Designing a minibinder against a response regulator receiver domain

The target is a response regulator receiver domain protein from Bacteriovoracales, and the sequence used here may be just one domain of it.

Target sequence: MNILVVDDEKMITDALQLILKNSNNKDKITVSTNGEDAFRRMKETTYDIVVIDINMPEINGLTLVKKIRNEINYTPEILMISGNFTPENVQIASDFNIQYTLAKPFNAQKFLEKIETVKKHLSKVKRAS

The starting design, an 80-residue minibinder: SSPEEMRRYRRMLKKVVKLAPPEAKEEIERLGKKKKYRKLVRFLLKVLRKYKLSSEAKGAIIDFVLFILFFAKKNGIDNQ

A model of the two together, with the target as the first chain:
């Protein structure tokens, strides 16, 4: 699968990339440290899964999610990560059909379990289409 | 930081030092005891990339990296 990881902290994108690569060496993992670069990459390449930290500066993750759903011509599964899921943020996720969330703090096991849940859904959809 | 978080930090550091490659143990312990959190994370990520590690060692190092990154952000780390 083709996975994009978006978080403004390079050490976090580095850590998540290593976790994903060690879990499945067939997956292609691309990282981005800002929303503008992430959006550009999504216009150039199709991603199956996009992992987005919503607490980014400048173009925050919720703004990026809105742009993806309004402007990208395919529908990736989005895993939203946040240290603080407010009722407002939860409502926005629902409005943009984001089914997968992960609260900080998490460990590698929790992250991989969430990713595996998303992958199982994508495998089911691909067989039905 | 809470006393519980500091106990967990010290326990995780000790485990990582025990499981790390011999060549990396001293630097991990030095950075960890001095609480050079960002430098420690950078070095641990380098260790993960450079060495072939057991599943136990990989897991311990990765979990420590994530713990530091979330712990450090929560406490407003000023040295890196």
């Amino acid at each position: 699968m083709n996975i994009l990881v978006v978080d403004d902290e390079k050490m976090i994108t580095d850590a998540l990339q290593l976790i994903l690569k060690n879990s499945n060496n067939k997956d292609k993992i691309t990282v981005s440290t800002n929303g503008e670069d992430a959006f550009r990459r999504m216009k150039e390449t199709t991603y199956d899964i996009v992992v987005i930290d919503i607490n980014m500066p400048e173009i925050n993750g919720l703004t990026l999610v809105k742009k993806i759903r309004n402007e990208i011509n395919y529908t990736p599964e989005i895993l939203m990560i946040s240290g603080n899921f407010t009722p407002e943020n939860v409502q926005i996720a629902s409005d943009f059909n984001i089914q997968y969330t992960l609260a900080k703090p998490f460990n590698a096991q929790k992250f991989l379990e969430k990713i595996e849940t998303v992958k199982k859904h994508l495998s089911k959809v691909k067989r039905a289409s | 930081s809470s006393p519980e978080e500091m106990r967990r930090y010290r326990r995780m550091l000790k485990k990582v030092v025990k499981l790390a490659p011999p060549e990396a143990k001293e630097e991990i312990e030095r950075l960890g005891k001095k609480k050079k959190y960002r430098k420690l994370v950078r070095f641990l990520l380098k260790v993960l990339r450079k060495y072939k590690l057991s599943s136990e060692a990989k897991g311990a190092i990765i979990d420590f990296v994530l713990f530091i990154l979330f712990f450090a952000k929560k406490n407003g780390i000023d040295n890196q």

The target's site has two parts: a helical face, where hydrophobic M11, I12, A15, L18 and I19 lie beside acidic E9 and D14, and a neighbouring stretch from K104 to A108. Binder helix 3 lays V41, L45 and L48 on the helical face, while its R38 and R49 form salt bridges with target E9 and D14. Binder helix 4 adds I62 and L69 to that face and meets the neighbouring stretch through D63, L66 and F70.

All structures and binding changes here are computed, not measured. Each round alters the current lead, meaning the best design so far, and is judged against it.

1. Problem: Would L66→M/L69→M be expected to mature affinity? Solution: No, predicted affinity erodes badly. In the current lead, these helix 4 leucines rest on target N107 and on target M11 and I12, respectively. With two methionines, the binder cannot be placed reliably. Flexible chains may fill these spots less snugly than branched leucines, but neither change is tested alone.

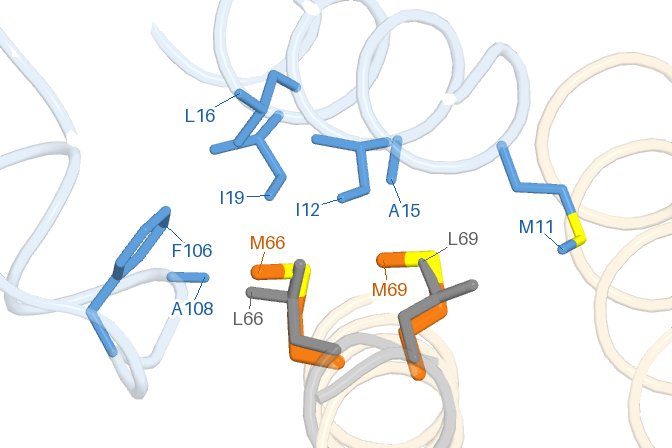
L66→M/L69→M near target M11, I12 and F106, with old side chains in gray, new ones in orange and target residues in blue. These views use one predicted model apiece and draw its polar contacts as dashes; the text counts only contacts that most of the models share.

2. Problem: Is L45→R a help, a hindrance or neither? Solution: A major hindrance to predicted binding. Binder L45 covers target M11 and A15, and with arginine there, no dependable bound arrangement emerges. The likely cost is burying a charge against a hydrophobic surface.

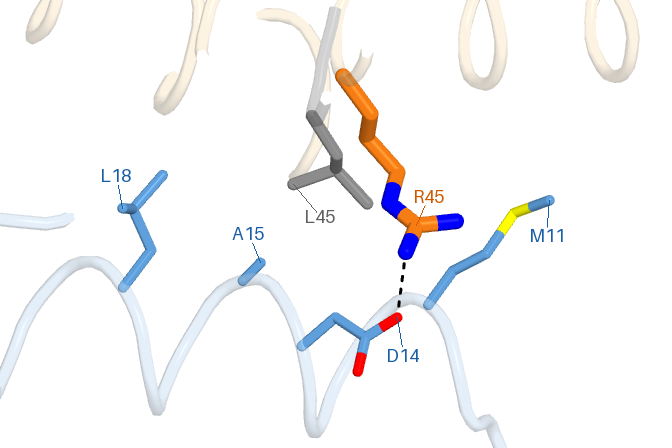
L45→R beside target M11, D14, A15 and L18.

3. Problem: If the binder carries L45→R/L69→F, does binding get stronger? Solution: No, it is predicted to weaken sharply. Both leucines normally touch target M11, and once again the modelled complex is too uncertain to read. Arginine alone is enough to do this, and phenylalanine offers no rescue.

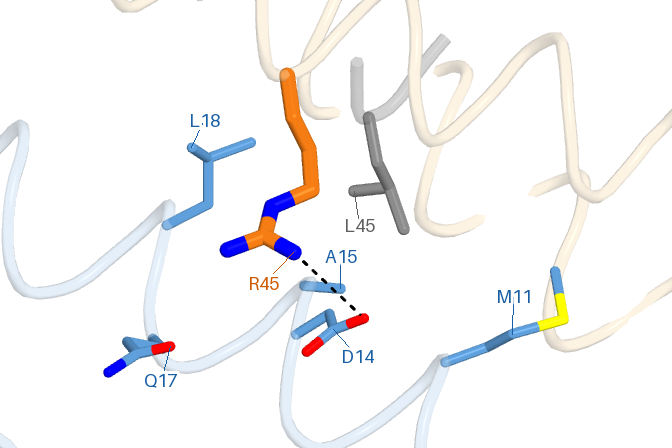
L45→R among target M11, D14, A15, Q17 and L18.

4. Problem: Is the L48→G/K58→M version a better binder than the current lead? Solution: Yes, it is predicted to be better, and it becomes the current lead. Glycine gives up most of the contact with target L18, while methionine settles against target N22, which lysine only grazes. Binder L45 gains target D14 and binder I62 gains target A15 and L18, though binder R38 loses its salt bridge. The helices may be seating more closely, but the credit cannot be divided between the changes.

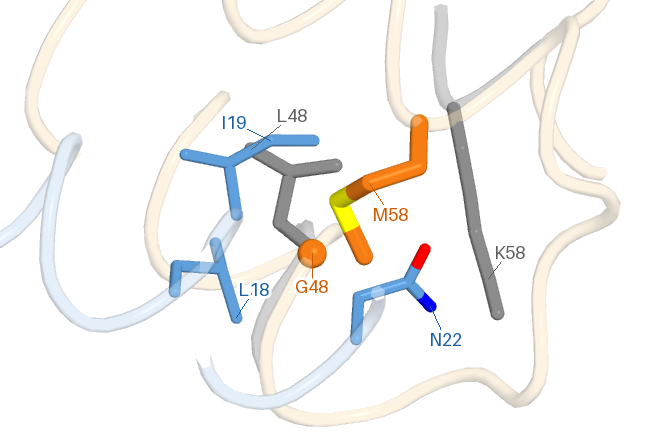
L48→G/K58→M with target L18, I19 and N22.

5. Problem: Can D63→Y/F70→W go in without losing binding? Solution: No, predicted binding drops steeply. Binder D63 hydrogen-bonds to the backbone of target A108, and tyrosine trades that bond for packing against target F106 and N107. Tryptophan keeps target K104 and P105 but misses F106, and binder L66 loses target N107. Two larger side chains may be more than this loop accommodates.

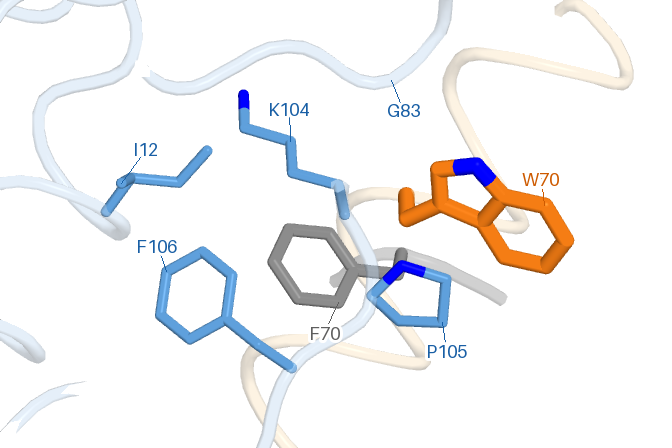
F70→W near target K104, P105 and F106.

6. Problem: Would L45→Y/G48→I count as affinity maturation? Solution: No, it greatly erodes modelled affinity. Tyrosine adds hydrogen bonds to the backbone of target M11 and A15, isoleucine reaches target L18, and binder R38 regains its salt bridge. However, binder R49 loses its bridge to target D14, binder M58 leaves target N22, and binder I62 leaves target A15. Extra bulk on helix 3 plausibly props the interface open.

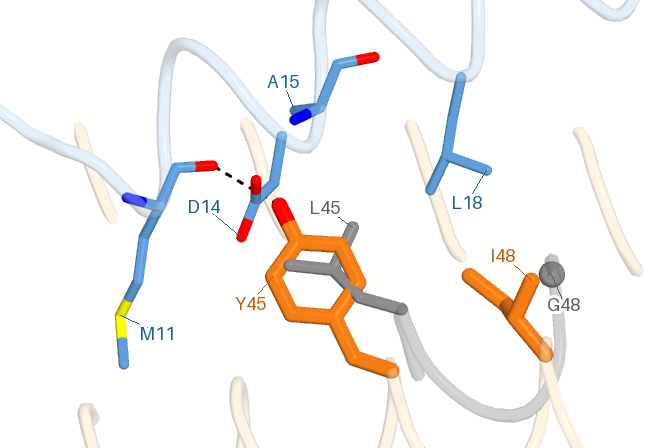
L45→Y/G48→I against target M11, D14, A15 and L18.

7. Problem: What is the verdict on L45→Y/L69→H: help, hindrance or neither? Solution: A predicted hindrance. Tyrosine makes the same backbone bonds, and histidine bonds to target E9 while keeping target M11 and I12. Other contacts appear too, although binder R42 comes off target M11. These mostly added contacts do not readily explain the decline.

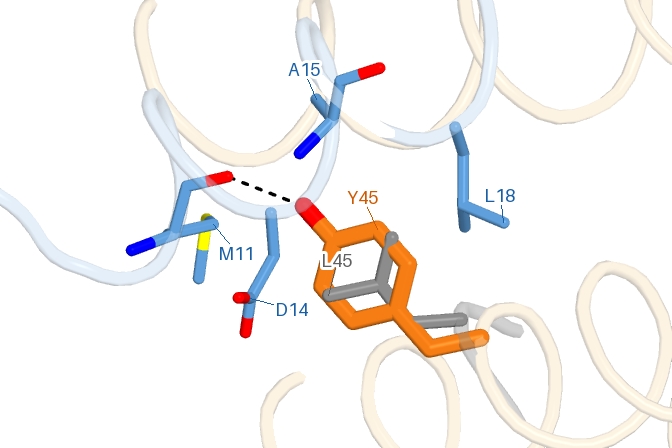
L45→Y alongside target M11, D14, A15 and L18.

8. Problem: Would binding strengthen with N79→D? Solution: No, it is expected to stay about the same, so the change is left out. This loop position near the binder's end has no lasting contact with the target as either residue, so the new charge presumably has little to act on.

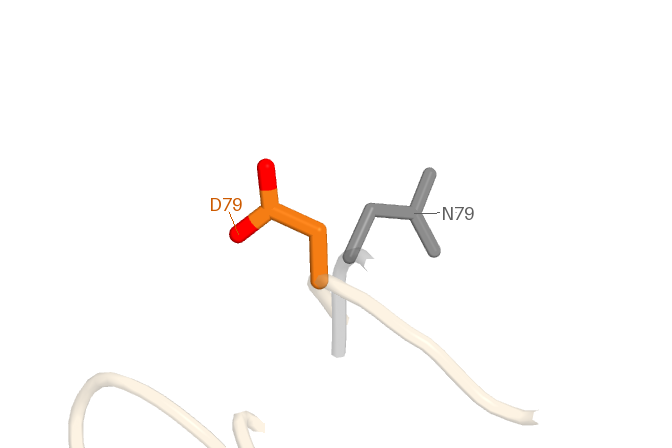
N79→D, with no target residue close enough to draw.

9. Problem: Does D63→S make a better binder than the current lead? Solution: Yes, predicted binding improves, and this becomes the current lead. Serine keeps the hydrogen bond to the backbone of target A108. Elsewhere, binder L53 gains a backbone hydrogen bond to target N22, binder M58 reaches target I19, and binder L66 reaches target L16. A small, neutral residue probably makes the same link at a lower cost of shedding water, while letting helix 4 sit closer.

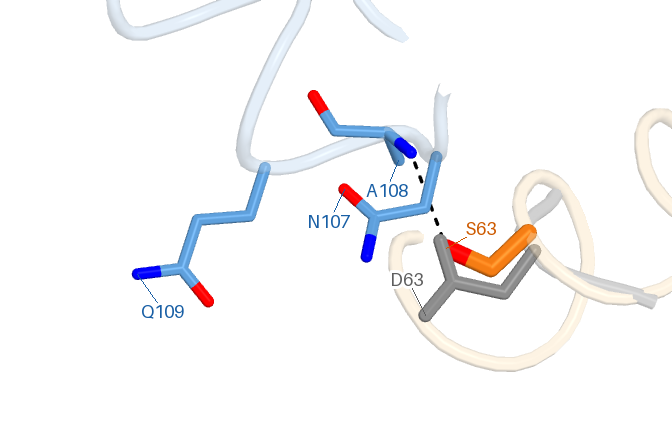
D63→S next to target N107, A108 and Q109.

10. Problem: Can I62→V/L69→I be ordered without worrying about binding? Solution: Yes, predicted binding holds steady, though the current lead stays. Valine lets go of target L18 but keeps A15, I19 and A108, and binder M58 picks up target L18, perhaps compensating. Isoleucine covers target M11 and I12 just as leucine does.

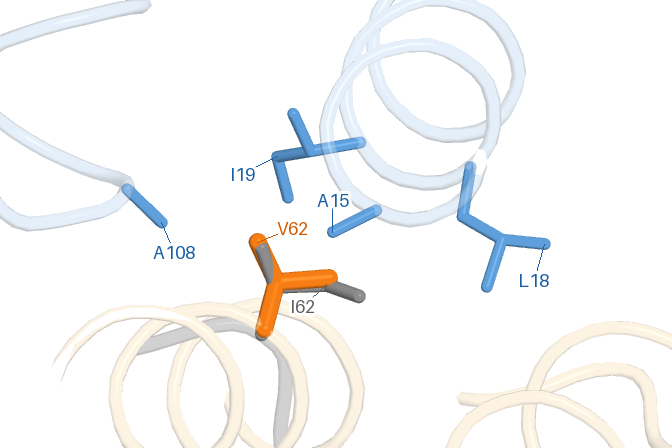
I62→V among target A15, L18, I19 and A108.

11. Problem: Is L45→Y/L69→F an affinity-maturing pair? Solution: No, computed affinity falls. Tyrosine keeps leucine's partners and adds its backbone bonds, while phenylalanine extends to target E9. Meanwhile, binder R42 loses target M11 and binder L66 loses target L16. The rings may win their contacts at their neighbours' expense.

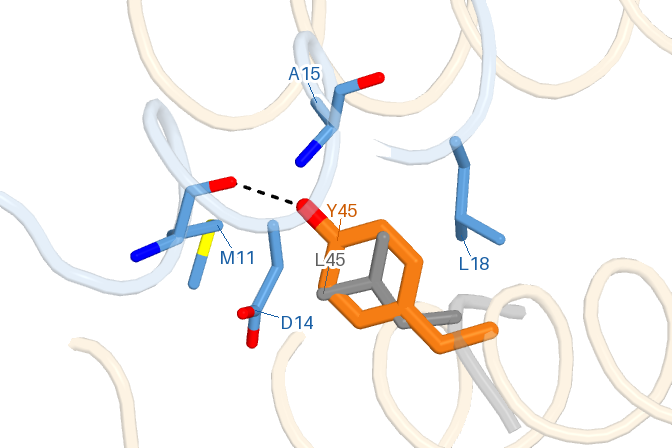
L45→Y facing target M11, D14, A15 and L18.

12. Problem: Does R38→A/F70→Y help, hinder or do neither? Solution: Neither, really, by prediction, and the pair is not kept. Alanine drops arginine's contact with target M11. Tyrosine holds only target P105, where phenylalanine also touches K104 and F106. The lost contacts seem dispensable, at least in this combination.

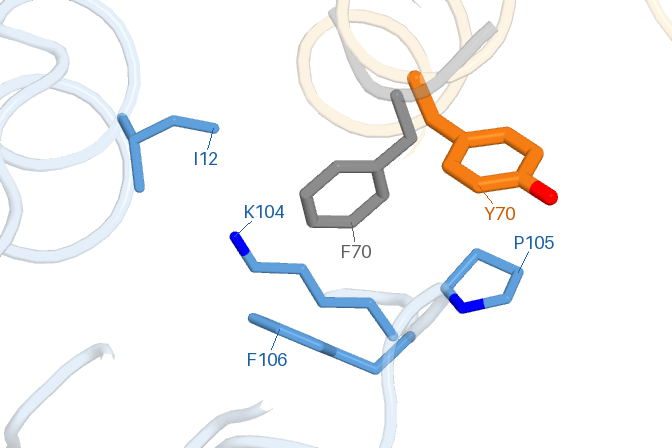
F70→Y near target I12, K104, P105 and F106.

13. Problem: With G59→N/I62→V, would the binder hold on more tightly? Solution: No, modelled binding is about level, and the current lead stands. On helix 4, glycine only skims target I19 and A108. Asparagine extends that light touch to target Q109 and L112 without forming anything firm. Valine again gives up target L18 at no apparent cost.

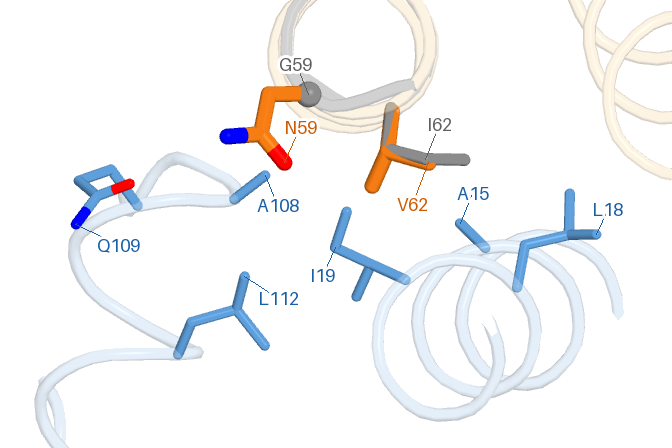
G59→N/I62→V with target L18, I19, A108, Q109 and L112.

14. Problem: Does the L45→Y/L69→V version outperform the current lead? Solution: No, it is predicted to be a poorer binder. Valine retains target M11 and I12 and tyrosine forms its backbone bonds, but binder R42 and L66 again lose target M11 and L16, respectively. Tyrosine now accompanies a decline with every partner tried, making it the likely culprit, though it is never tested alone.

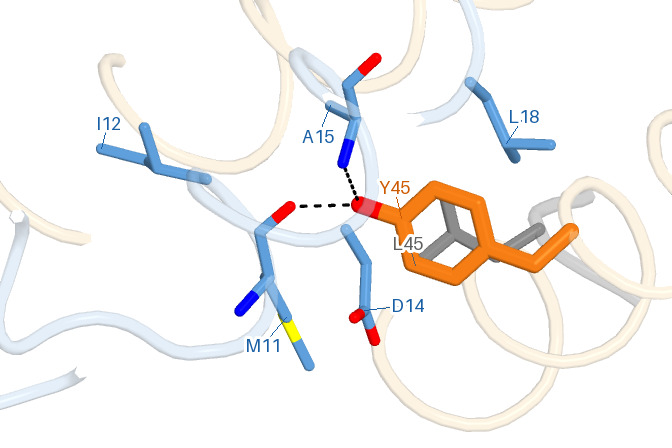
L45→Y beside target M11, I12, D14, A15 and L18.

15. Problem: Can R49→M/S55→A be made without sacrificing binding? Solution: Yes, binding is expected to hold, with no gain to carry forward. Methionine replaces the salt bridge to target D14 with simple packing and still leans on target L18, suggesting that the charge is optional. Binder position 55 only brushes target N22 either way.

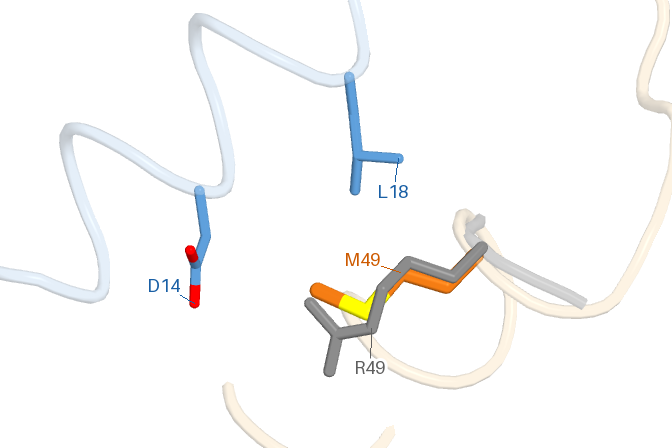
R49→M against target D14 and L18.

16. Problem: Would S55→R/I62→V mature affinity? Solution: No, predicted affinity stays flat, and the current lead remains. Despite its length, arginine engages target N22 no more firmly than serine. Valine releases target L18 and binder M58 takes it up, as in round 10.

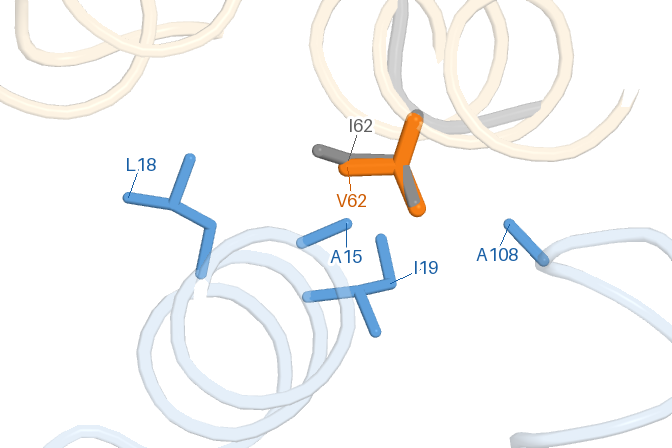
I62→V near target A15, L18, I19 and A108.

17. Problem: Is L45→N/M58→L a help, a hindrance or neither? Solution: A hindrance to modelled binding. Asparagine bonds to the backbone of target M11 but forfeits leucine's packing across target M11, D14, A15 and L18. Binder L58 keeps target I19 and N22, although binder L53 loses its hydrogen bond. Uncovering the hydrophobic patch seems the likelier cause, but the changes are not separated.

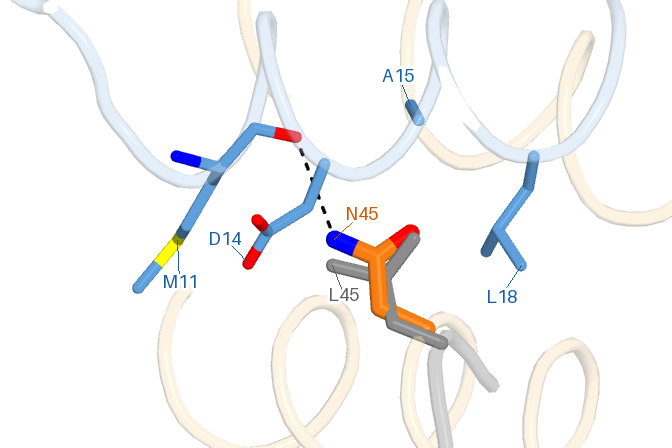
L45→N with target M11, D14, A15 and L18.

18. Problem: If the binder carries R49→N/I62→L, does its grip strengthen? Solution: No, it is predicted to weaken. Short asparagine loses the bridge to target D14 and scarcely reaches L18. Leucine keeps target L18 and I19 but misses A15 and A108. Binder L45, L53 and M58 also shed contacts, which gains by binder L66 and K73 apparently fail to offset. Lost reach, altered branching or both could be responsible.

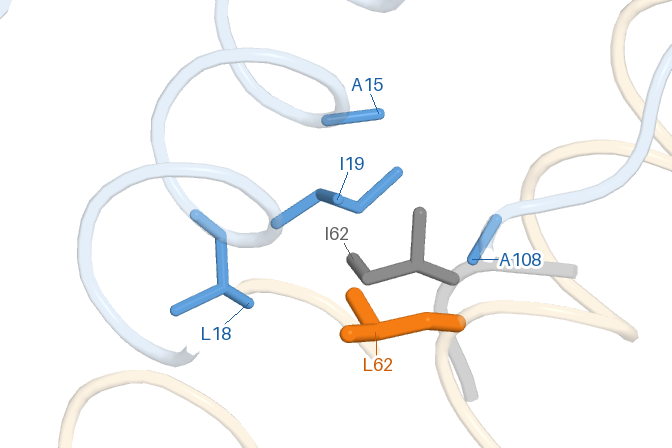
I62→L among target A15, L18, I19 and A108.

19. Problem: Is the L53→Q/F70→K version better than the current lead? Solution: No, its predicted binding is poorer. Glutamine preserves the binder loop's backbone hydrogen bond to target N22. Lysine touches only target P105, and binder L66 loses target L16. Tyrosine is tolerated with the same reduced contact in round 12, so the trouble may be losing the ring or placing a positive charge near target K104. A cost from glutamine cannot be excluded.

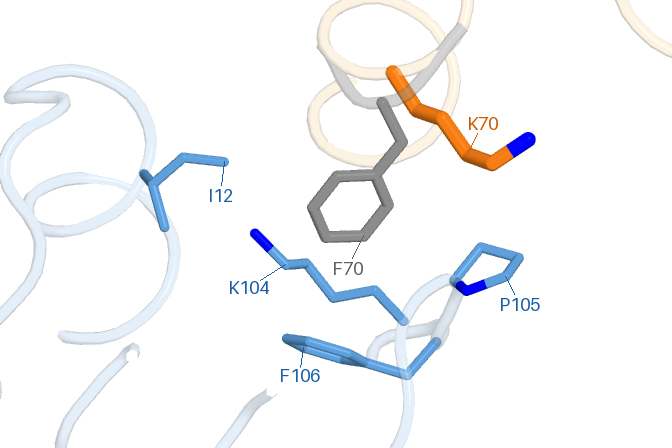
F70→K beside target I12, K104, P105 and F106.

The best design overall comes from round 9. It carries L48→G/K58→M/D63→S, has a confidently modelled interface, and is predicted to bind far better than the start.

Final sequence: SSPEEMRRYRRMLKKVVKLAPPEAKEEIERLGKKKKYRKLVRFLLKVGRKYKLSSEAMGAIISFVLFILFFAKKNGIDNQ

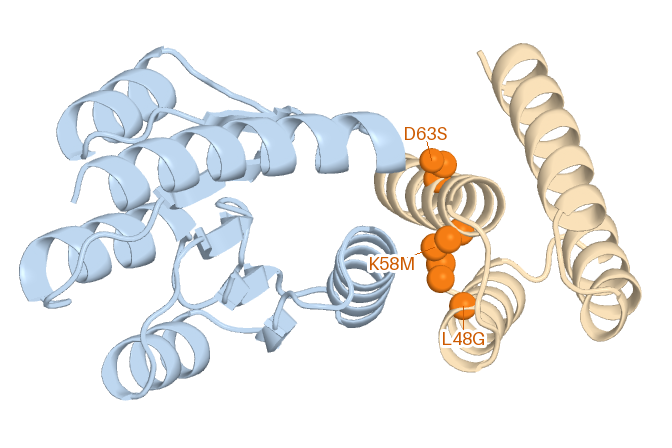
The whole final complex, with the target in pale blue, the binder in pale orange and the side chains changed by L48→G/K58→M/D63→S as orange spheres.

What does this target want from a binder? The predictions favor medium-sized aliphatic side chains over its helical face. Binder L45 is the clearest case: it spans target M11, D14, A15 and L18, and every design with arginine, tyrosine or asparagine there fares worse. Binder position 62 suits a β-branched residue, isoleucine or valine, against target A15, I19 and A108. Binder L66 links target L16 to the loop at F106 and N107, while leucine or isoleucine at binder position 69 covers target M11 and I12.

Around that core, the predictions favor a small, neutral hydrogen-bonding residue at binder position 63 for the backbone of target A108, and binder G48 together with M58, which lies on target I19 and N22. Binder position 70 appears to want a single aromatic ring over target P105, and binder position 49 a long side chain, charged or not, that reaches target D14 and L18. Binder positions 38, 55, 59 and 79 tolerate the changes tried, with no predicted benefit.

The results argue against charge in the hydrophobic core, paired methionines at binder positions 66 and 69, and added bulk at 45 and 48 or at 63 and 70. They also caution against chasing hydrogen bonds for their own sake: designs that gain one while disturbing nearby packing are repeatedly predicted to bind less well.